Student: A tyrosine stands out on one helix of this target, a general secretion pathway domain protein from Bacillaceae. How does the minibinder meet it?

The target sequence is: MRYRMGPLEKEEVAGYIEHRMKQAGAKHPIFTPSALEAIALQSRGWPRVINTLATTCLLYGYQLKKEAIDEEVVRMAAEEMGY

The starting binder is: SILSDWALVVFFFVLEEILASEADDDDDDDFLSSLSRRFREIIREHRERLRRAFARPNGPDGTLAERILARLRTPAERNPVLREIWQDIQEVIQ

A model of the two together, with the target as the first chain:
Amino acid sequence: MRYRMGPLEKEEVAGYIEHRMKQAGAKHPIFTPSALEAIALQSRGWPRVINTLATTCLLYGYQLKKEAIDEEVVRMAAEEMGY
Amino acid sequence: SILSDWALVVFFFVLEEILASEADDDDDDDFLSSLSRRFREIIREHRERLRRAFARPNGPDGTLAERILARLRTPAERNPVLREIWQDIQEVIQ
Repeated sequence: MRYRMGPLEKEEVAGYIEHRMKQAGAKHPIFTPSALEAIALQSRGWPRVINTLATTCLLYGYQLKKEAIDEEVVRMAAEEMGY
Repeated sequence: SILSDWALVVFFFVLEEILASEADDDDDDDFLSSLSRRFREIIREHRERLRRAFARPNGPDGTLAERILARLRTPAERNPVLREIWQDIQEVIQ
């Protein structure tokens, strides 16, 4: 998915994240649908916020040995980032 | 454990974010510094898995390691935090 200048629409955020995950080598979804929705809401579609929030989620999920990133992980990441 | 594939996915996702953050002239150095610390922990903790992954062919003449180091070379020359990461990756390969 090509990056665009303005914020992504809510329905585009999930596709953007999944594209980035596939590029990183993910063979199965790691973010749950509720996590993707939470990221879309918190980020307001701004790609910088989407990227930093998703990155922080992945680090938390890794550290906590989660099998998937759910909305709880998104809340934790948002709190760390001051949102 | 089932997290072994996840470590590689996290590594490559975070690497792209570090490269994008360095290329942006934004002054948010706190995020880059925090991210880089956590990234270096991942590198140290998963050294053997990363060494194997880095040795994979990635194109006709090179390995994944060679491609990653090439992408980091210019940013590492101008950013000390990225230079430390570049050095860590070299140590994993050797």

Tutor: That is target Tyr62. Binder Trp6, Ile42 and His46 rest against it, while Glu45 and His46 hydrogen-bond to it. Binder Phe13 lies in a patch including target Met21, Ala24 and Leu58. Salt bridges join binder Glu17, Asp24 and Arg38 to target Arg20, Arg48 and Glu80, respectively. All structures and outcomes here are computed, with no experiments behind them. Each trial edits the best binder so far, called the template.

Student: What comes of Val9Thr with Asp27Ala?

Tutor: Predicted affinity increases, and both edits enter the template. On the binder's first helix, Thr9 keeps valine's contact with target Ala26 and trades Gly25 for Ala24. Binder Ala27, in the loop, only grazes target Arg48, while binder Glu17 gains a salt bridge to target Arg2. Either edit could be responsible.

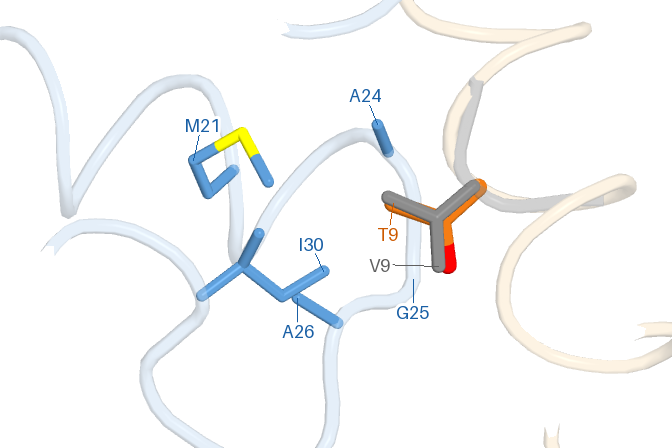
Val9Thr is shown with the old side chain gray, the new one orange, and target residues including Ala24, Gly25 and Ala26 blue. Dashes in these pictures mark polar contacts in a single prediction; some don't hold up in repeat predictions, and the text doesn't count them.

Student: And Phe31Val with Leu35Thr, on the second helix?

Tutor: They are expected to hurt, so the template stays. Phe31 and Leu35 sit against target Thr52 and Thr55, respectively, which their replacements hardly reach. The shorter side chains probably cover the threonines' methyl groups less well.

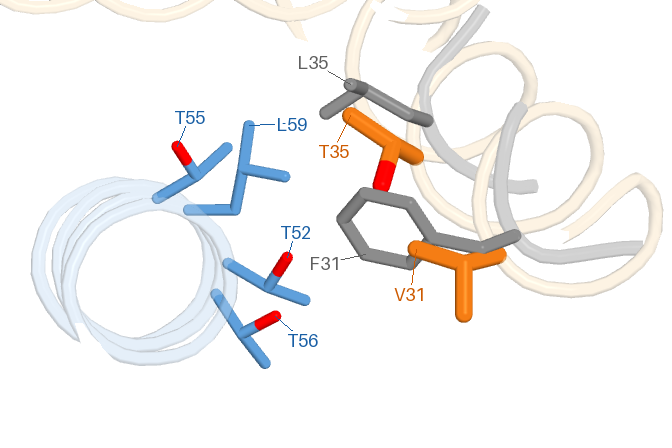
Phe31Val and Leu35Thr appear with target Thr52, Thr55 and Leu59.

Student: How about Leu35Tyr with His46Met?

Tutor: The modelled interaction gets weaker. Tyr35 keeps target Thr55, adds Leu59 and hydrogen-bonds to the backbone of Thr52. Met46 still touches target Tyr62 but lacks histidine's hydrogen bond, and binder Glu17 loses target Arg2. Those polar losses may outweigh the gains.

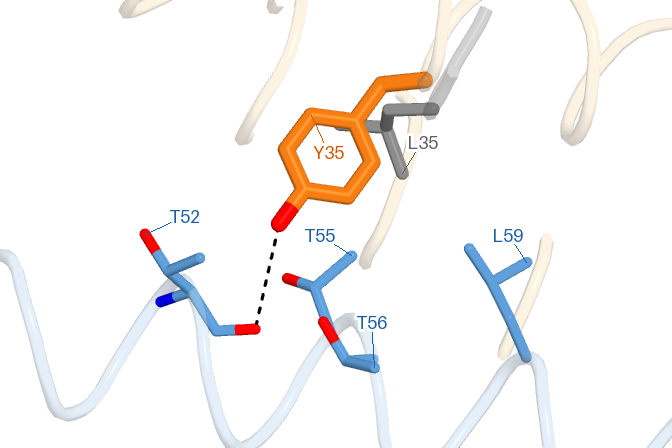
Leu35Tyr is drawn beside target Thr52, Thr55 and Leu59.

Student: What do Glu16Ala and Ala20Lys do on the first helix?

Tutor: Predicted affinity decreases. Position 16 only brushes target Arg20 either way, and position 20 swaps a faint contact with target Arg2 for faint ones with Tyr16 and Asn51. Binder Glu17 loses its bridge to target Arg2, perhaps because lysine brings positive charge to an already positive region.

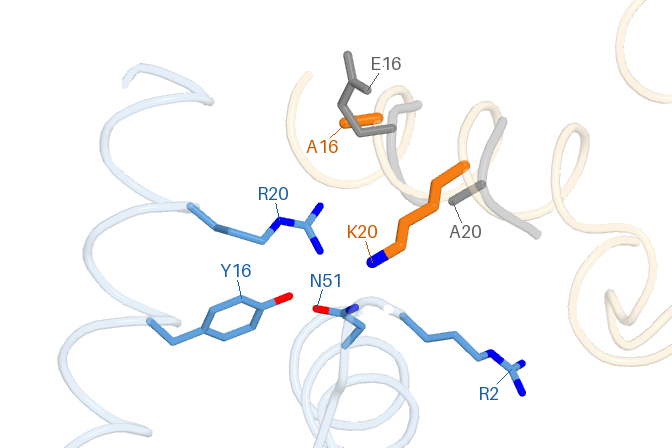
Glu16Ala and Ala20Lys are shown near target Arg2, Tyr16, Arg20 and Asn51.

Student: What about the trial combining Asp24Glu, Arg38Ala and Ile42Glu?

Tutor: It is predicted to be very damaging. Glu24 keeps the loop's charge but loses the salt bridge to target Arg48. Ala38 gives up arginine's contacts with target Leu59, Gln63 and Glu80, and Glu42 replaces nonpolar packing against target Tyr62 with a hydrogen bond. Binder Phe31 and Leu35 lose their packing too, so no single edit can be blamed.

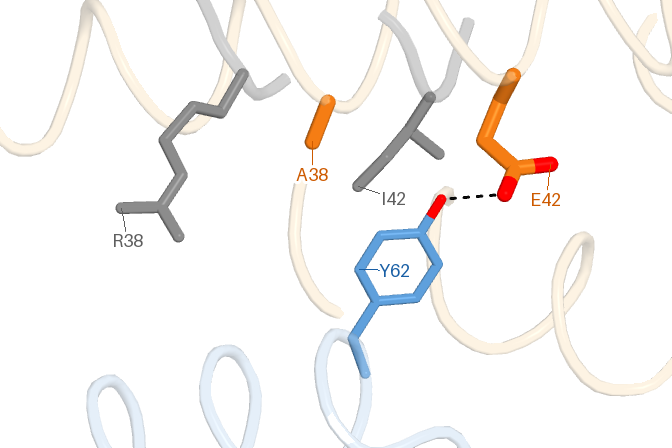
Arg38Ala and Ile42Glu appear with target Tyr62, the old binder laid onto the new pose.

Student: And Glu17Asp with Phe31Ala?

Tutor: The modelled interaction gets much weaker. Asp17 still pairs with target Arg20 but loses Arg2 and Thr55, while Ala31 lets go of target Thr52. Both side chains are shorter, so lost reach is a plausible cause.

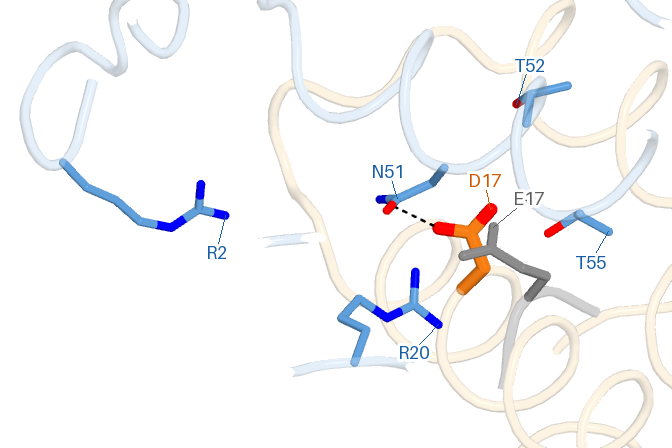
Glu17Asp is shown among target Arg2, Arg20, Asn51 and Thr55.

Student: What happens with Trp6Phe and Glu17Pro?

Tutor: Predicted affinity decreases sharply. The binder cannot be placed reliably, so there are no new contacts to compare. Proline cannot make glutamate's salt bridges to target Arg2 and Arg20, and it lacks the backbone hydrogen a helix needs. That makes it a suspect, though this trial cannot separate the edits.

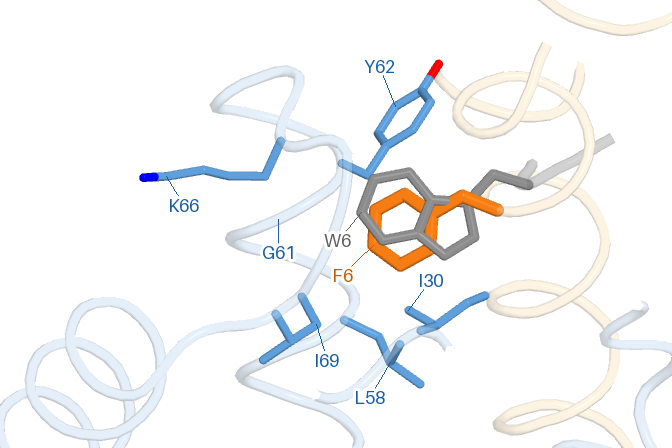
Trp6Phe is drawn with target Ile30, Gly61, Tyr62, Lys66 and Ile69.

Student: How do Val14Met and Phe31Met fare?

Tutor: They are expected to hurt a great deal. Met14, on the first helix, keeps target Leu59 and adds Thr55, and Met31 still meets target Thr52. Binder Glu17 loses target Arg2, but the contacts don't explain so large a drop.

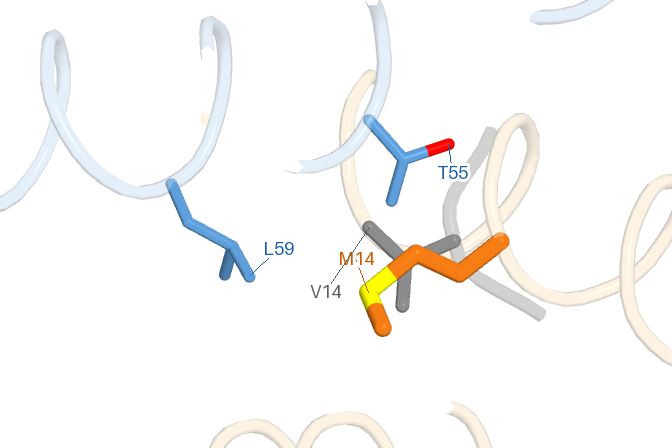
Val14Met appears beside target Thr55 and Leu59.

Student: And Glu16Met with Ala20Arg?

Tutor: This pair is predicted to be damaging. Met16 stays marginal, while the binder's new Arg20 leans on target Tyr3 and comes close to the target's own Arg20. Repulsion between them may contribute, and binder Phe13 loses its backbone hydrogen bond to that target arginine.

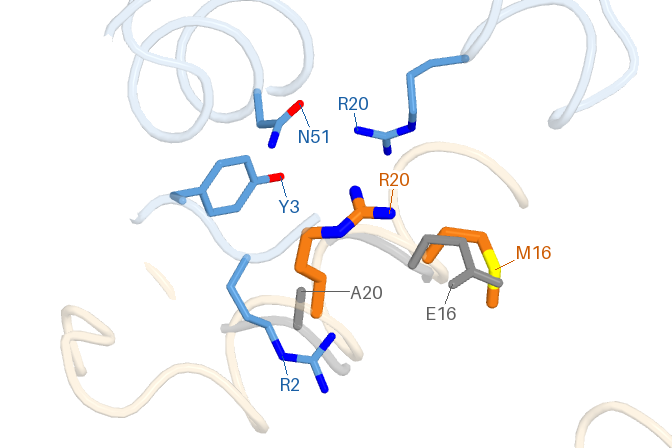
Glu16Met and Ala20Arg are shown with target Arg2, Tyr3 and Arg20.

Student: What about Ile2Arg, Trp6Phe and Arg49Glu?

Tutor: The modelled interaction gets stronger, and all three join the template. Positions 2 and 49 have no lasting target contact before or after. Phe6 keeps target Ile30, Gly61 and Ile69, exchanging Lys66 for Tyr62. Binder Thr9 also gains target Ile30, and binder Val10 gains Tyr62. The smaller ring may let the helix settle in, although the charge edits could matter too. This also points to proline as the earlier problem.

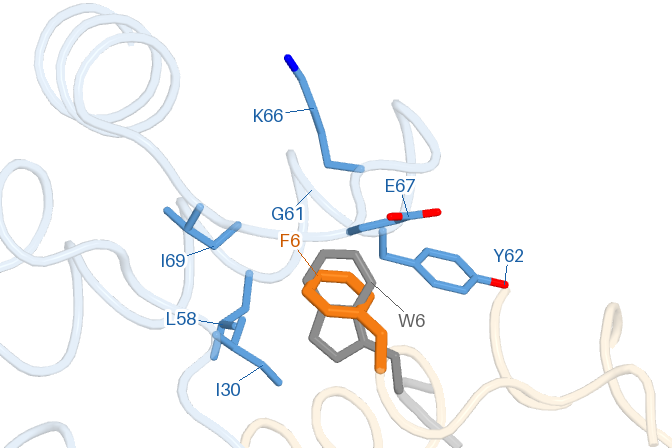
Trp6Phe is shown among target Ile30, Gly61, Tyr62 and Ile69.

Student: What follows from Ala7Leu with Arg38Leu?

Tutor: Predicted affinity decreases. Leu7 meets target Tyr62, as alanine does. Leu38 keeps target Leu59 but cannot supply arginine's hydrogen bond to Gln63 or salt bridge to Glu80, which probably accounts for some of the cost.

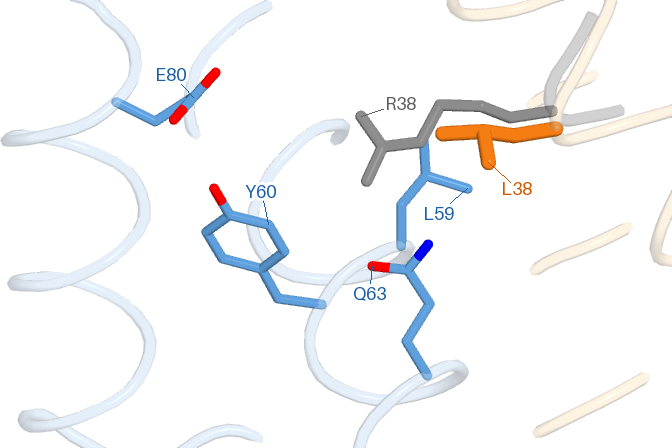
Arg38Leu appears with target Leu59, Gln63 and Glu80.

Student: And Phe13Met with Asp24Asn?

Tutor: The modelled interaction gets far weaker. Met13 retains most of the ring's neighbours but loses target Thr55, and neutral Asn24 cannot form a salt bridge with target Arg48. Binder Glu17 also parts from target Arg20. Poorer filling of the patch and lost charge pairing may both contribute.

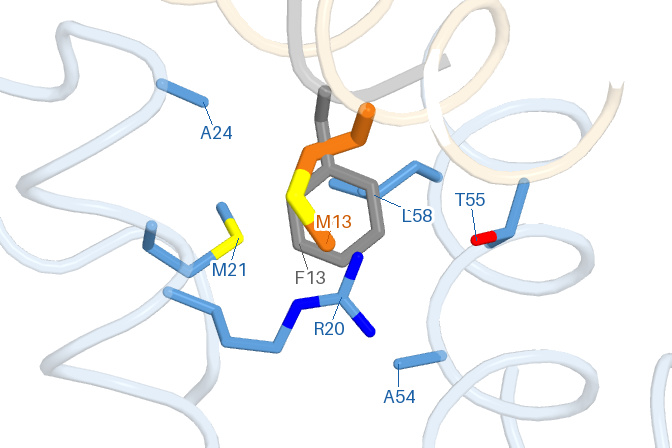
Phe13Met is drawn with target Arg20, Met21, Ala24, Thr55 and Leu58.

Student: How does the trial with Glu16Lys and Asp26Trp turn out?

Tutor: It is predicted to be tolerated, with essentially no change, so the template stays. Lys16 hydrogen-bonds to target Gln23 but sits near the like charge of target Arg20. Trp26 loses a backbone hydrogen bond to target Arg48, and binder Asp24 loses its bridge there. New contacts by binder Phe13 and Val14 may compensate.

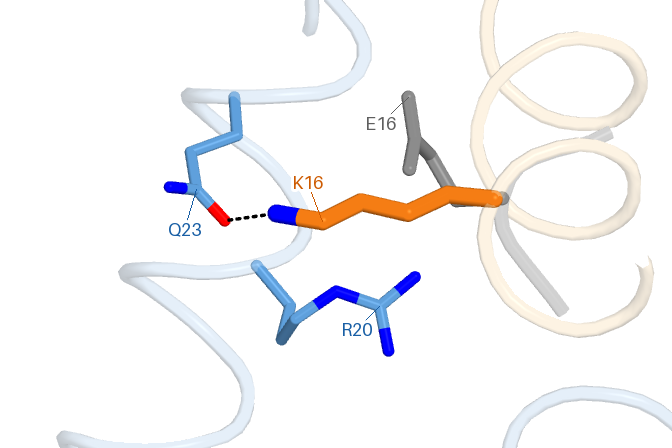
Glu16Lys is shown beside target Arg20 and Gln23.

Student: What about Phe13Leu, Glu17Asp and Leu35Ile?

Tutor: Together they are expected to hurt badly. Of phenylalanine's broad patch, Leu13 retains only target Ala24. Asp17 holds target Arg20 but loses Asn51 and Thr55, and Ile35 moves from target Thr55 to Leu59. The whole binder shifts, suggesting that similar chemistry cannot stand in for shape and length here.

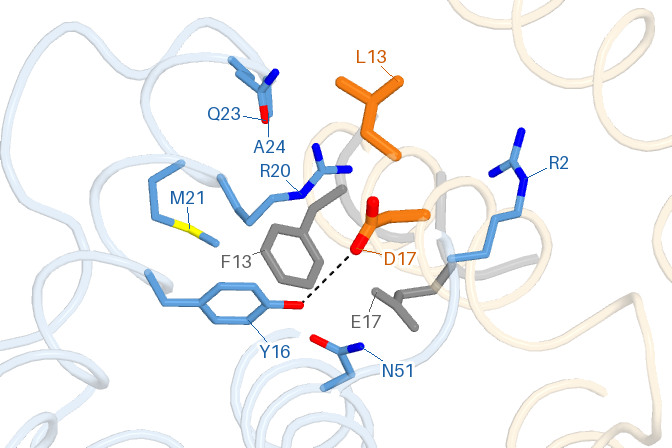
Phe13Leu and Glu17Asp appear with target Arg20, Met21, Ala24 and Asn51.

Student: And Phe31Asn, Leu35Val and Ile42Phe?

Tutor: Predicted affinity decreases. Asn31 hydrogen-bonds to target Thr52 instead of packing against it, and Val35 scarcely reaches target Thr55. Phe42 keeps target Tyr62 and adds Leu59, apparently too little to offset the lost nonpolar cover.

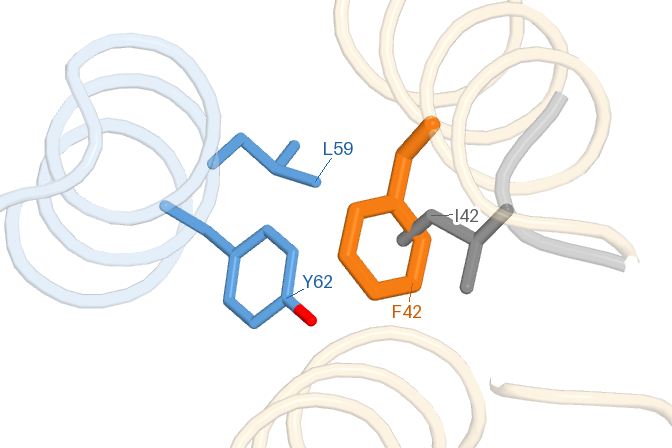
Ile42Phe is drawn beside target Leu59 and Tyr62.

Student: What do Ser21Gln and Glu45Arg do?

Tutor: They are predicted to be advantageous, and both enter the template. On the first helix, Gln21 just brushes target Thr52, where serine has no steady contact. On the second, Arg45 gives up glutamate's hydrogen bond to target Tyr62. Binder Phe13 gains target Ala54, but other contacts disappear, so the improvement has no clear explanation.

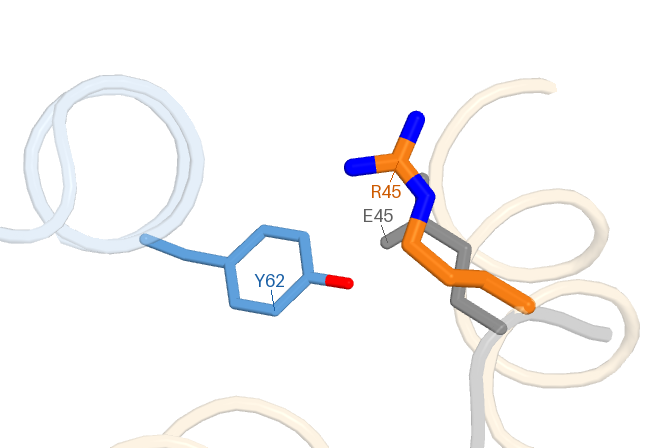
Glu45Arg is shown next to target Tyr62.

Student: And Leu3Arg with Arg38Leu?

Tutor: The modelled interaction gets weaker. Near the binder's start, Arg3 reaches target Tyr62 and the backbone of Lys66, which leucine does not. Leu38 touches target Leu59 and Tyr62 but forfeits the Glu80 salt bridge, again suggesting that the charge matters.

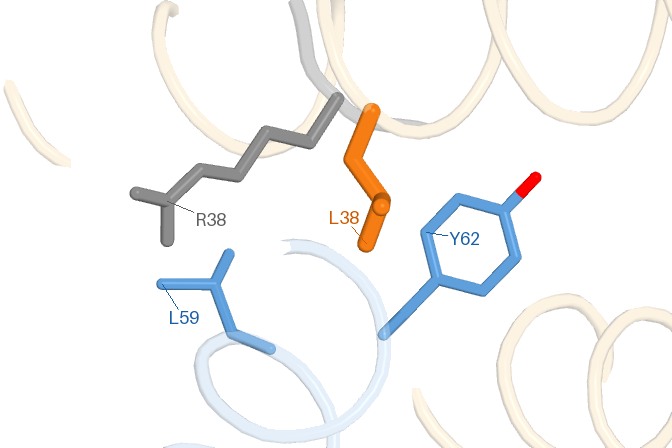
Arg38Leu appears with target Leu59 and Tyr62, the old binder laid onto the new pose.

Student: Which design is best overall?

Tutor: The template carrying Ile2Arg, Trp6Phe, Val9Thr, Ser21Gln, Asp27Ala, Glu45Arg and Arg49Glu. Its modelled interaction is much stronger than the starting binder's, and its interface is predicted with confidence.

Its sequence is: SRLSDFALTVFFFVLEEILAQEADDDADDDFLSSLSRRFREIIRRHREELRRAFARPNGPDGTLAERILARLRTPAERNPVLREIWQDIQEVIQ

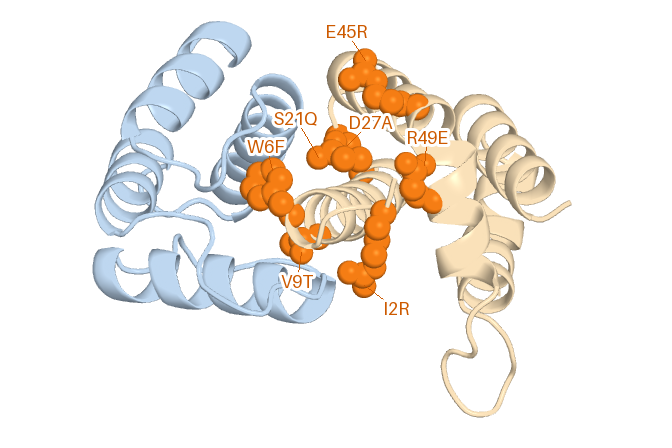
The final complex shows the target in pale blue and the binder in pale orange, with side chains that differ from the start as orange spheres.

Student: So what does this target want from a binder?

Tutor: The predictions favor a nonpolar core with charge pairs around it, though the edits come in groups, so each preference is an inference. On the binder's first helix, they favor an aromatic ring at 6 against target Ile30 and Tyr62, small side chains at 9 and 10, phenylalanine at 13 against target Met21 and Leu58, and glutamate at 17, long enough to reach target Arg20 and Thr55.

On the second helix, they favor Phe31 and Leu35 covering target Thr52 and Thr55, Arg38 pairing with target Glu80, and Ile42 and His46 against target Tyr62. In the loop, Asp24 pairs with target Arg48, although losing that bridge can be tolerated.

They disfavor proline within the first helix, positive charge at binder position 20, removing the charge at 38, and smaller or more flexible replacements at 13 and 31.